User: My target is a Rha family transcriptional regulator from Acetobacter: MSVACSIIDGLGGTRPAAKQFGLPPSTVQSWKKSGFIPVTRILLVEKITGIPREELRPDLFSRTTQETQG

My starting design is a 78-residue minibinder: SEEEFDEEEYLIEKKLEAKVAGQLEQIAKYKRRVDEAKKEGNKEEEAKARAIYEKVIKRFDEAVEEAEEEVAKEAKSG

Here is the predicted structure of the unmutated complex.
Amino acid sequence: MSVACSIIDGLGGTRPAAKQFGLPPSTVQSWKKSGFIPVTRILLVEKITGIPREELRPDLFSRTTQETQG
Amino acid sequence: SEEEFDEEEYLIEKKLEAKVAGQLEQIAKYKRRVDEAKKEGNKEEEAKARAIYEKVIKRFDEAVEEAEEEVAKEAKSG
Repeated sequence: MSVACSIIDGLGGTRPAAKQFGLPPSTVQSWKKSGFIPVTRILLVEKITGIPREELRPDLFSRTTQETQG
Repeated sequence: SEEEFDEEEYLIEKKLEAKVAGQLEQIAKYKRRVDEAKKEGNKEEEAKARAIYEKVIKRFDEAVEEAEEEVAKEAKSG
């Protein structure tokens, strides 16, 4: 299961996740199909889910300071 | 993969990525340097790469917000 799938399923599926993100369900569904969240949406997803960006995109983010809690 | 679910959002997303492509390259480059230095136990290189990486991350966050505003303005001008 991809990171995107895990996050979306954890929020209750595509439609509940989309509502929480403020995005169309088709956009959130495309993330499940691709298997990852677009890098430009990482900030939004981190804000909504509380999941740090290092877990969302470990290929891009690692061991960043946790001092930025928004 | 099938990409007809949201053509407008897909185009917006591609445009956003293009606006921050340089920062993304820098993030990937310096994350790799940090990771490699950690694997080699090279603390001097790790500290150097991490300092740059943190600066690039701050620039990326700012660039994404700026790009989102710019793209949203272009989309709403129609």

What is the site like?

Expert: It spans target helices and loops, mixing hydrophobic Val39, Leu43, Leu60 and Phe61 with charged Arg41, Arg53 and Asp59, and includes a stretch around Pro24. All structures and binding effects here come from computation rather than measurement.

User: Would ordering glutamate 13 to tryptophan, lysine 31 to leucine and valine 64 to leucine give me a better binder?

Expert: No, a worse one is predicted, so the start remains the running best. Neither design has a reliable placement on the target, so contacts can't explain the drop.

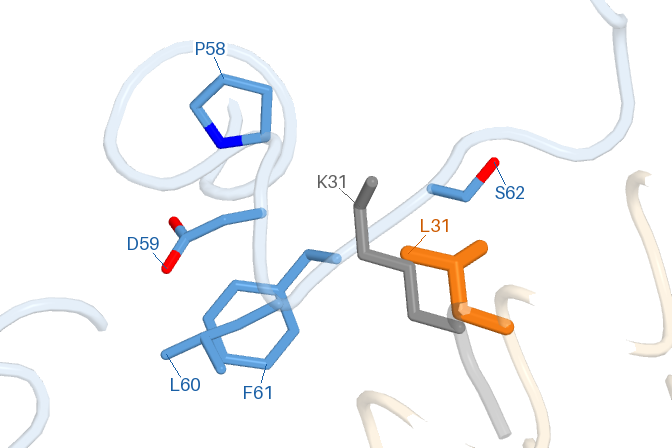
Lysine 31 to leucine near target Pro58 through Ser62, with the old side chain gray, the new one orange and target residues blue. Dashes in these pictures mark polar contacts in a single prediction; only those that persist from model to model count as bonds in the text.

User: Assess whether phenylalanine 5 to histidine, glutamate 9 to glutamine and glutamate 13 to aspartate damage binding.

Expert: They don't; predicted binding is stable. These loop and first-helix edits leave the placement uncertain and aren't kept.

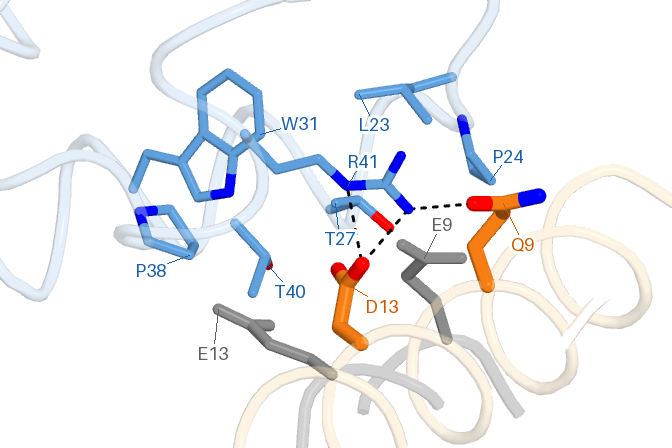
Glutamate 9 to glutamine and glutamate 13 to aspartate, with target Pro24, Thr27 and Arg41.

User: Does the mutant with aspartate 6 to serine, isoleucine 27 to leucine and glutamate 54 to asparagine outperform the running best?

Expert: No, they are predicted to perform alike. There is still no dependable interface to interpret, and the start stays.

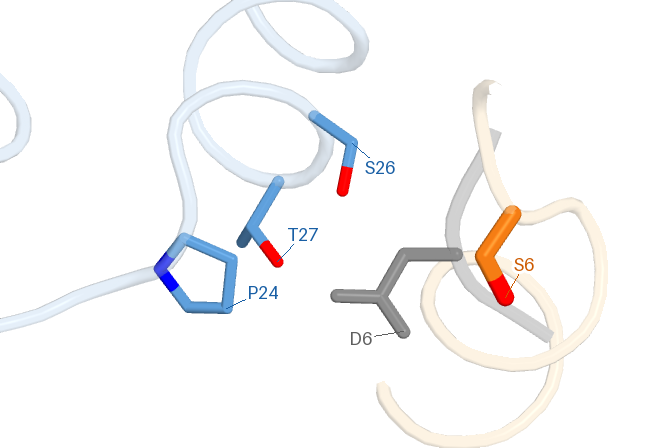
Aspartate 6 to serine, with target Pro24, Ser26 and Thr27.

User: Would glutamate 3 to proline, alanine 28 to arginine, tyrosine 53 to histidine and isoleucine 57 to valine give me a better binder?

Expert: Yes, a better binder is predicted, and it becomes the running best. It now docks convincingly. In the second helix, His53 and Val57 rest against target Phe61, and His53 hydrogen-bonds to target Leu60's backbone. First-helix Arg28 lies against that leucine, though near the target's like-charged Arg57, while loop residue Pro3 meets target Gln29. The fit around target Leu60 and Phe61 may matter, but no single edit can be credited.

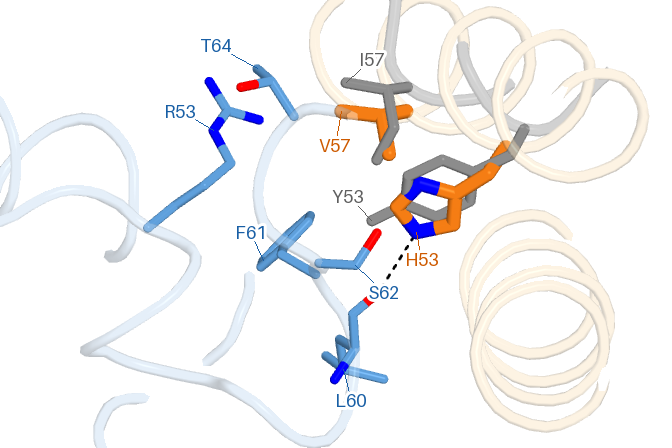
Tyrosine 53 to histidine and isoleucine 57 to valine, with target Leu60 and Phe61.

User: Assess whether aspartate 61 to alanine damages binding.

Expert: It doesn't; predicted binding improves, and the edit is kept. The binder's Asp61, in the second helix, sits against target Leu43 and forms a salt bridge with target Arg53. Alanine loses the bridge and only grazes Leu43, but binder Phe60 now settles onto that leucine. Removing a charge beside a hydrophobic surface plausibly gains more than the salt bridge provides.

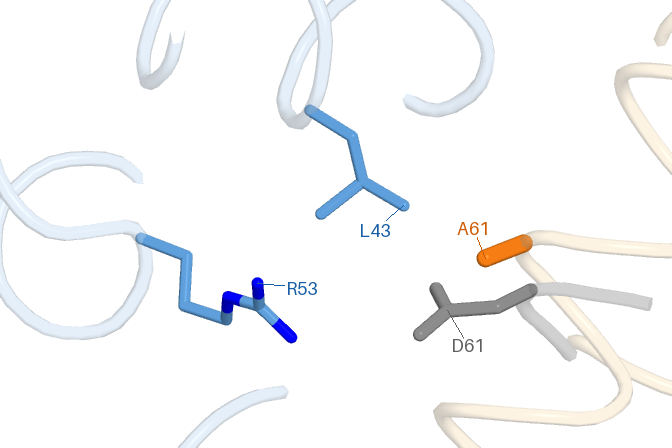
Aspartate 61 to alanine, with target Leu43 and Arg53.

User: Does the mutant with proline 3 to glutamate, isoleucine 27 to leucine and valine 57 to isoleucine outperform the running best?

Expert: No, their modelled binding is similar, so nothing is kept. Binder position 27 shifts from target Leu60 to Phe61, and position 57 stays on that ring, suggesting similar hydrophobic side chains are tolerated. Binder Pro3 has no lasting contact in this running best, and glutamate only brushes target Lys33.

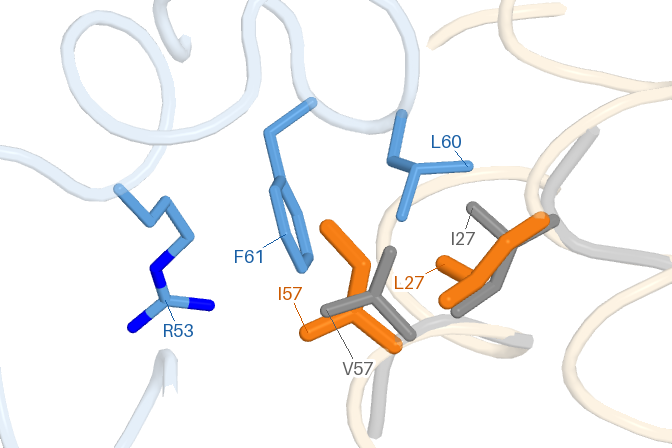
Isoleucine 27 to leucine and valine 57 to isoleucine, with target Leu60 and Phe61.

User: Would ordering glutamate 2 to lysine, proline 3 to glutamine, glutamate 54 to aspartate and phenylalanine 60 to leucine get me a better binder?

Expert: No, an equivalent one is expected, and the running best stands. Binder Phe60 covers target Val39 and Leu43, whereas the smaller leucine scarcely reaches Val39. Position 54 loses its hydrogen bond to target Thr65's backbone. At target Ser62, binder Lys31 loses contact while binder Asp35 gains a hydrogen bond, perhaps compensating. Positions 2 and 3 remain unengaged.

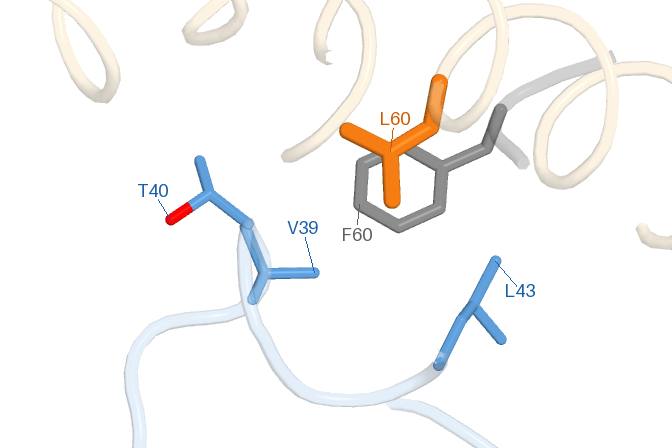
Phenylalanine 60 to leucine, with target Val39, Thr40 and Leu43.

User: Assess whether glutamate 17 to lysine damages binding.

Expert: It doesn't; computed binding holds steady, and the edit isn't adopted. This first-helix glutamate skims target Pro38 and Thr40, while lysine leans on target Val39. Neither forms a salt bridge, which may be why reversing the charge matters little.

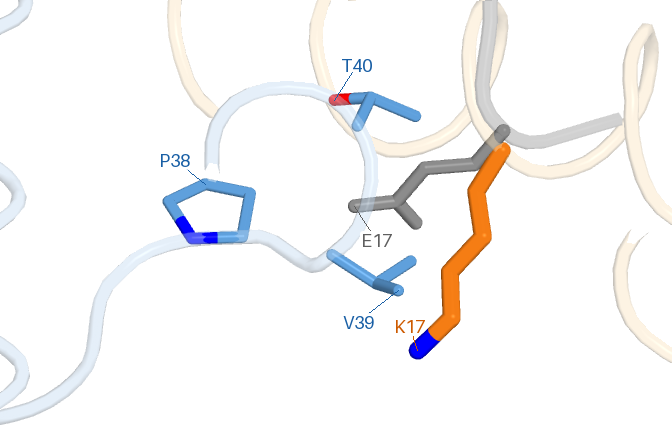
Glutamate 17 to lysine, with target Pro38, Val39 and Thr40.

User: Does the glutamate 2 to asparagine mutant outperform the running best?

Expert: No, they perform alike in the predictions, so glutamate stays. Neither loop residue holds onto the target. Elsewhere, binder Arg50 gains contact with target Thr65, without evident benefit.

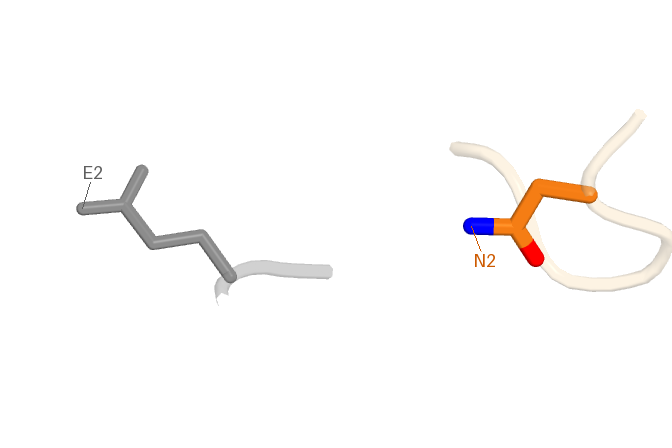
Glutamate 2 to asparagine, with the old binder overlaid on the new pose and no target residue near enough to draw.

User: Would alanine 51 to arginine give me a better binder?

Expert: No, an equivalent binder is predicted, so alanine stays. Neither side chain at this second-helix position consistently reaches the target, which probably explains the tie.

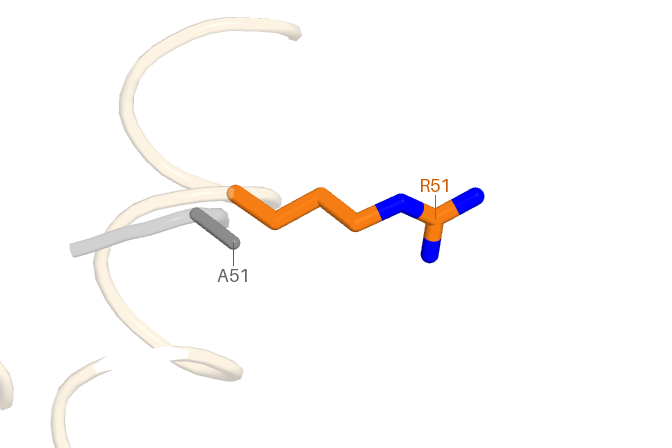
Alanine 51 to arginine, with no target residue near enough to draw.

User: Assess whether glutamate 9 to alanine, leucine 24 to threonine and lysine 31 to histidine damage binding.

Expert: They don't; predicted binding improves, making this the running best. Like lysine, binder His31 lies along target Asp59 through Ser62 and hydrogen-bonds to target Pro58's backbone, but it adds hydrogen bonds to Asp59's backbone and to Ser62. Binder Thr24 keeps target Val39 but loses Leu60.

Binder Glu9 presses on target Pro24, whereas alanine only skims that area. Meanwhile binder Pro3 gains target Thr14 and Ser26, and binder Glu13 gains target Thr27. The smaller side chain may let this end approach more closely, though the edits' contributions can't be separated.

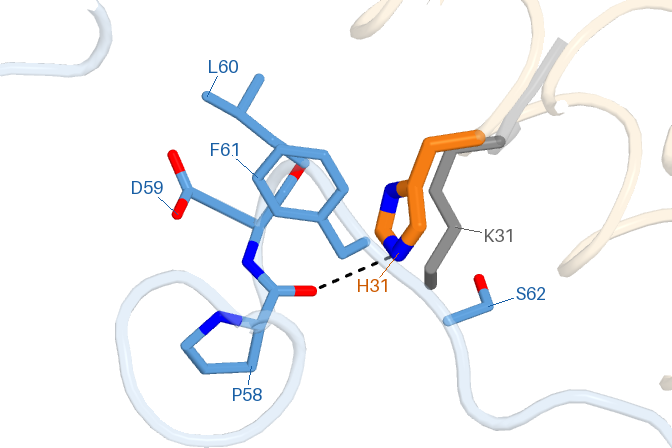
Lysine 31 to histidine, with target Pro58 through Ser62.

User: Does the mutant with proline 3 to histidine, alanine 9 to lysine, glutamate 13 to asparagine and glutamate 46 to leucine outperform the running best?

Expert: No, it is predicted to underperform badly and is dropped. Binder Pro3 nestles among target Thr14, Pro25, Ser26 and Gln29, while histidine merely brushes target Lys33. Position 13 trades target Thr27 and a salt bridge with target Arg41 for contact with target Pro38. Binder Lys9 does reach target Ser26 and Thr27, but position 46 loses its faint contact and binder Thr24 leaves target Val39. The losses at 3 and 13 are plausible causes, though neither is isolated.

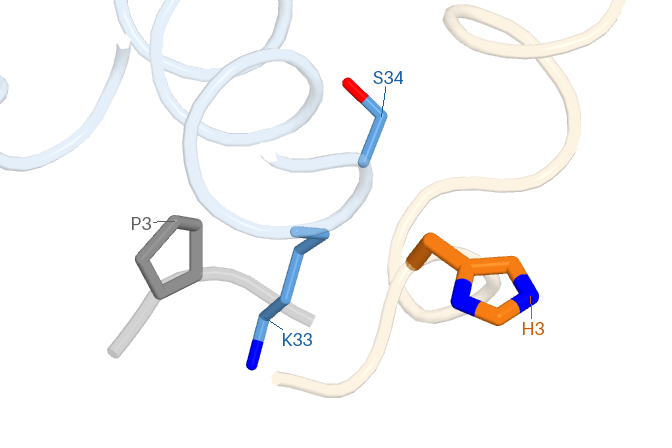
Proline 3 to histidine near target Lys33 and Ser34, with the old binder overlaid on the new pose.

User: Would ordering aspartate 6 to glutamate, leucine 16 to arginine and aspartate 35 to glutamate give me a better binder?

Expert: No, a worse one is predicted, so the running best stays. Binder Leu16 grazes target Thr40 and Arg41; arginine presses on Thr40 and puts positive charge beside Arg41, possibly causing repulsion. Binder Pro3 also loses target Ser26 and Gln29, while position 6 still just skims Ser26. New contacts, including binder Glu35's hydrogen bond to target Ser62, apparently don't compensate.

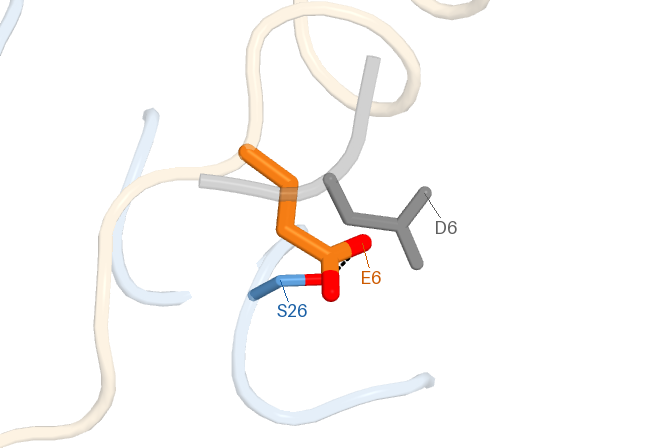
Aspartate 6 to glutamate, with target Ser26.

User: Assess whether glutamate 2 to threonine, glutamate 13 to leucine and isoleucine 27 to tyrosine damage binding.

Expert: They do; predicted binding suffers greatly, and the mutant is discarded. Its placement is too uncertain to give new contacts. Leucine can't reproduce binder Glu13's salt bridge with target Arg41, and tyrosine may be too bulky where binder Ile27 meets target Leu60. Binder Glu2 has only a glancing contact with target Gln29 to lose.

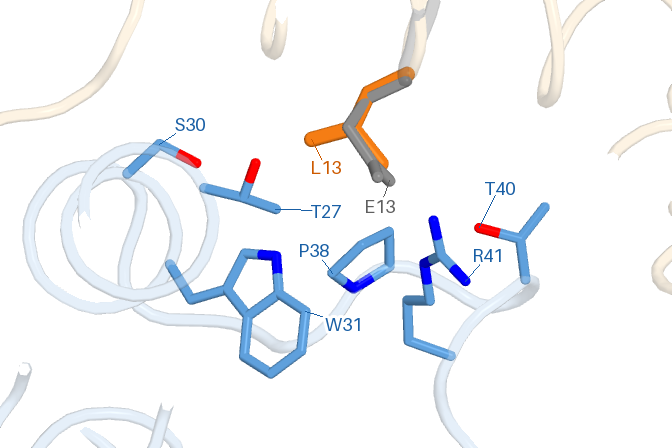
Glutamate 13 to leucine near target Thr27 and Arg41, with the mutant overlaid on the earlier design's pose.

User: Does the mutant with glutamate 17 to glutamine, valine 20 to alanine and glutamate 68 to isoleucine outperform the running best?

Expert: No, its computed binding is far worse, and it isn't kept. It no longer docks reliably. In the running best, Glu17 and Val20 touch the target only lightly, whereas second-helix Glu68 forms a salt bridge with target Arg41. Losing that pairing is a likely contributor, though the edits come together.

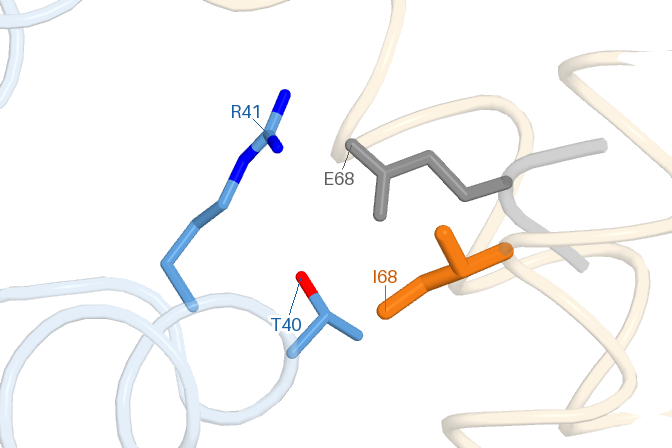
Glutamate 68 to isoleucine, with target Thr40 and Arg41.

User: Would isoleucine 27 to leucine, histidine 31 to lysine and alanine 75 to isoleucine give me a better binder?

Expert: Yes, a better binder is predicted, and it becomes the running best. Binder Leu27 spans target Leu60 and Phe61, where isoleucine reaches only Leu60. Binder Lys31 gives up histidine's extra hydrogen bonds but keeps the packing and the bond to target Pro58. Position 75 remains unengaged. Broader hydrophobic contact may help, but Leu27 also appears in two neutral mutants, so it can't take sole credit.

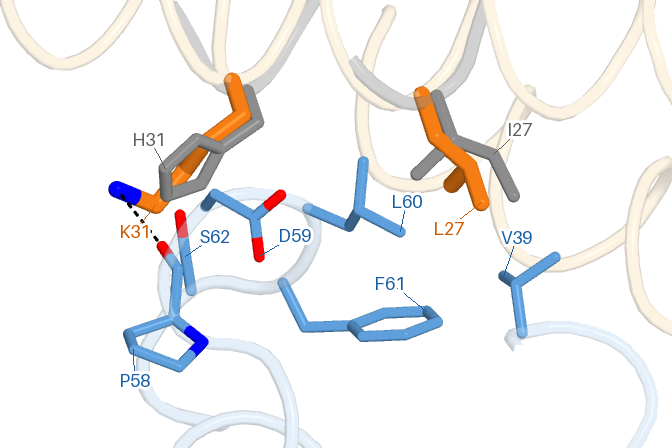
Histidine 31 to lysine and isoleucine 27 to leucine, with target Pro58 through Ser62.

User: Which design is best overall?

Expert: That last mutant, predicted to bind far better than the start through a confidently modelled interface: SEPEFDEEAYLIEKKLEAKVAGQTEQLRKYKRRVDEAKKEGNKEEEAKARAIHEKVVKRFAEAVEEAEEEVAKEIKSG

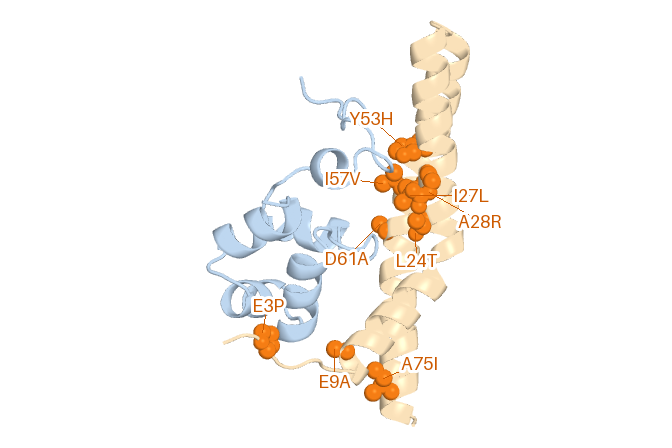
The final complex, with the target pale blue, the binder pale orange and side chains that differ from the start as orange spheres.

User: What does this target want from a binder?

Expert: The predictions favor covering target Leu60 and Phe61 with medium-sized hydrophobic side chains at binder positions 27 and 57. Around them, binder Lys31 and His53 combine packing with backbone hydrogen bonds, and binder Arg28 pairs with target Asp59. Binder Phe60 covers target Val39 and Leu43, although leucine is tolerated there. Small, uncharged Ala61 beside it is the only gain traced to one edit.

They also favor acidic binder residues at 13 and 68 facing target Arg41, and compact Pro3 and Ala9 against the target stretch from Pro24 to Gln29. Judging from combined edits, they disfavor removing those acids, putting positive charge beside target Arg41, or placing bulky side chains at binder positions 3 and 27.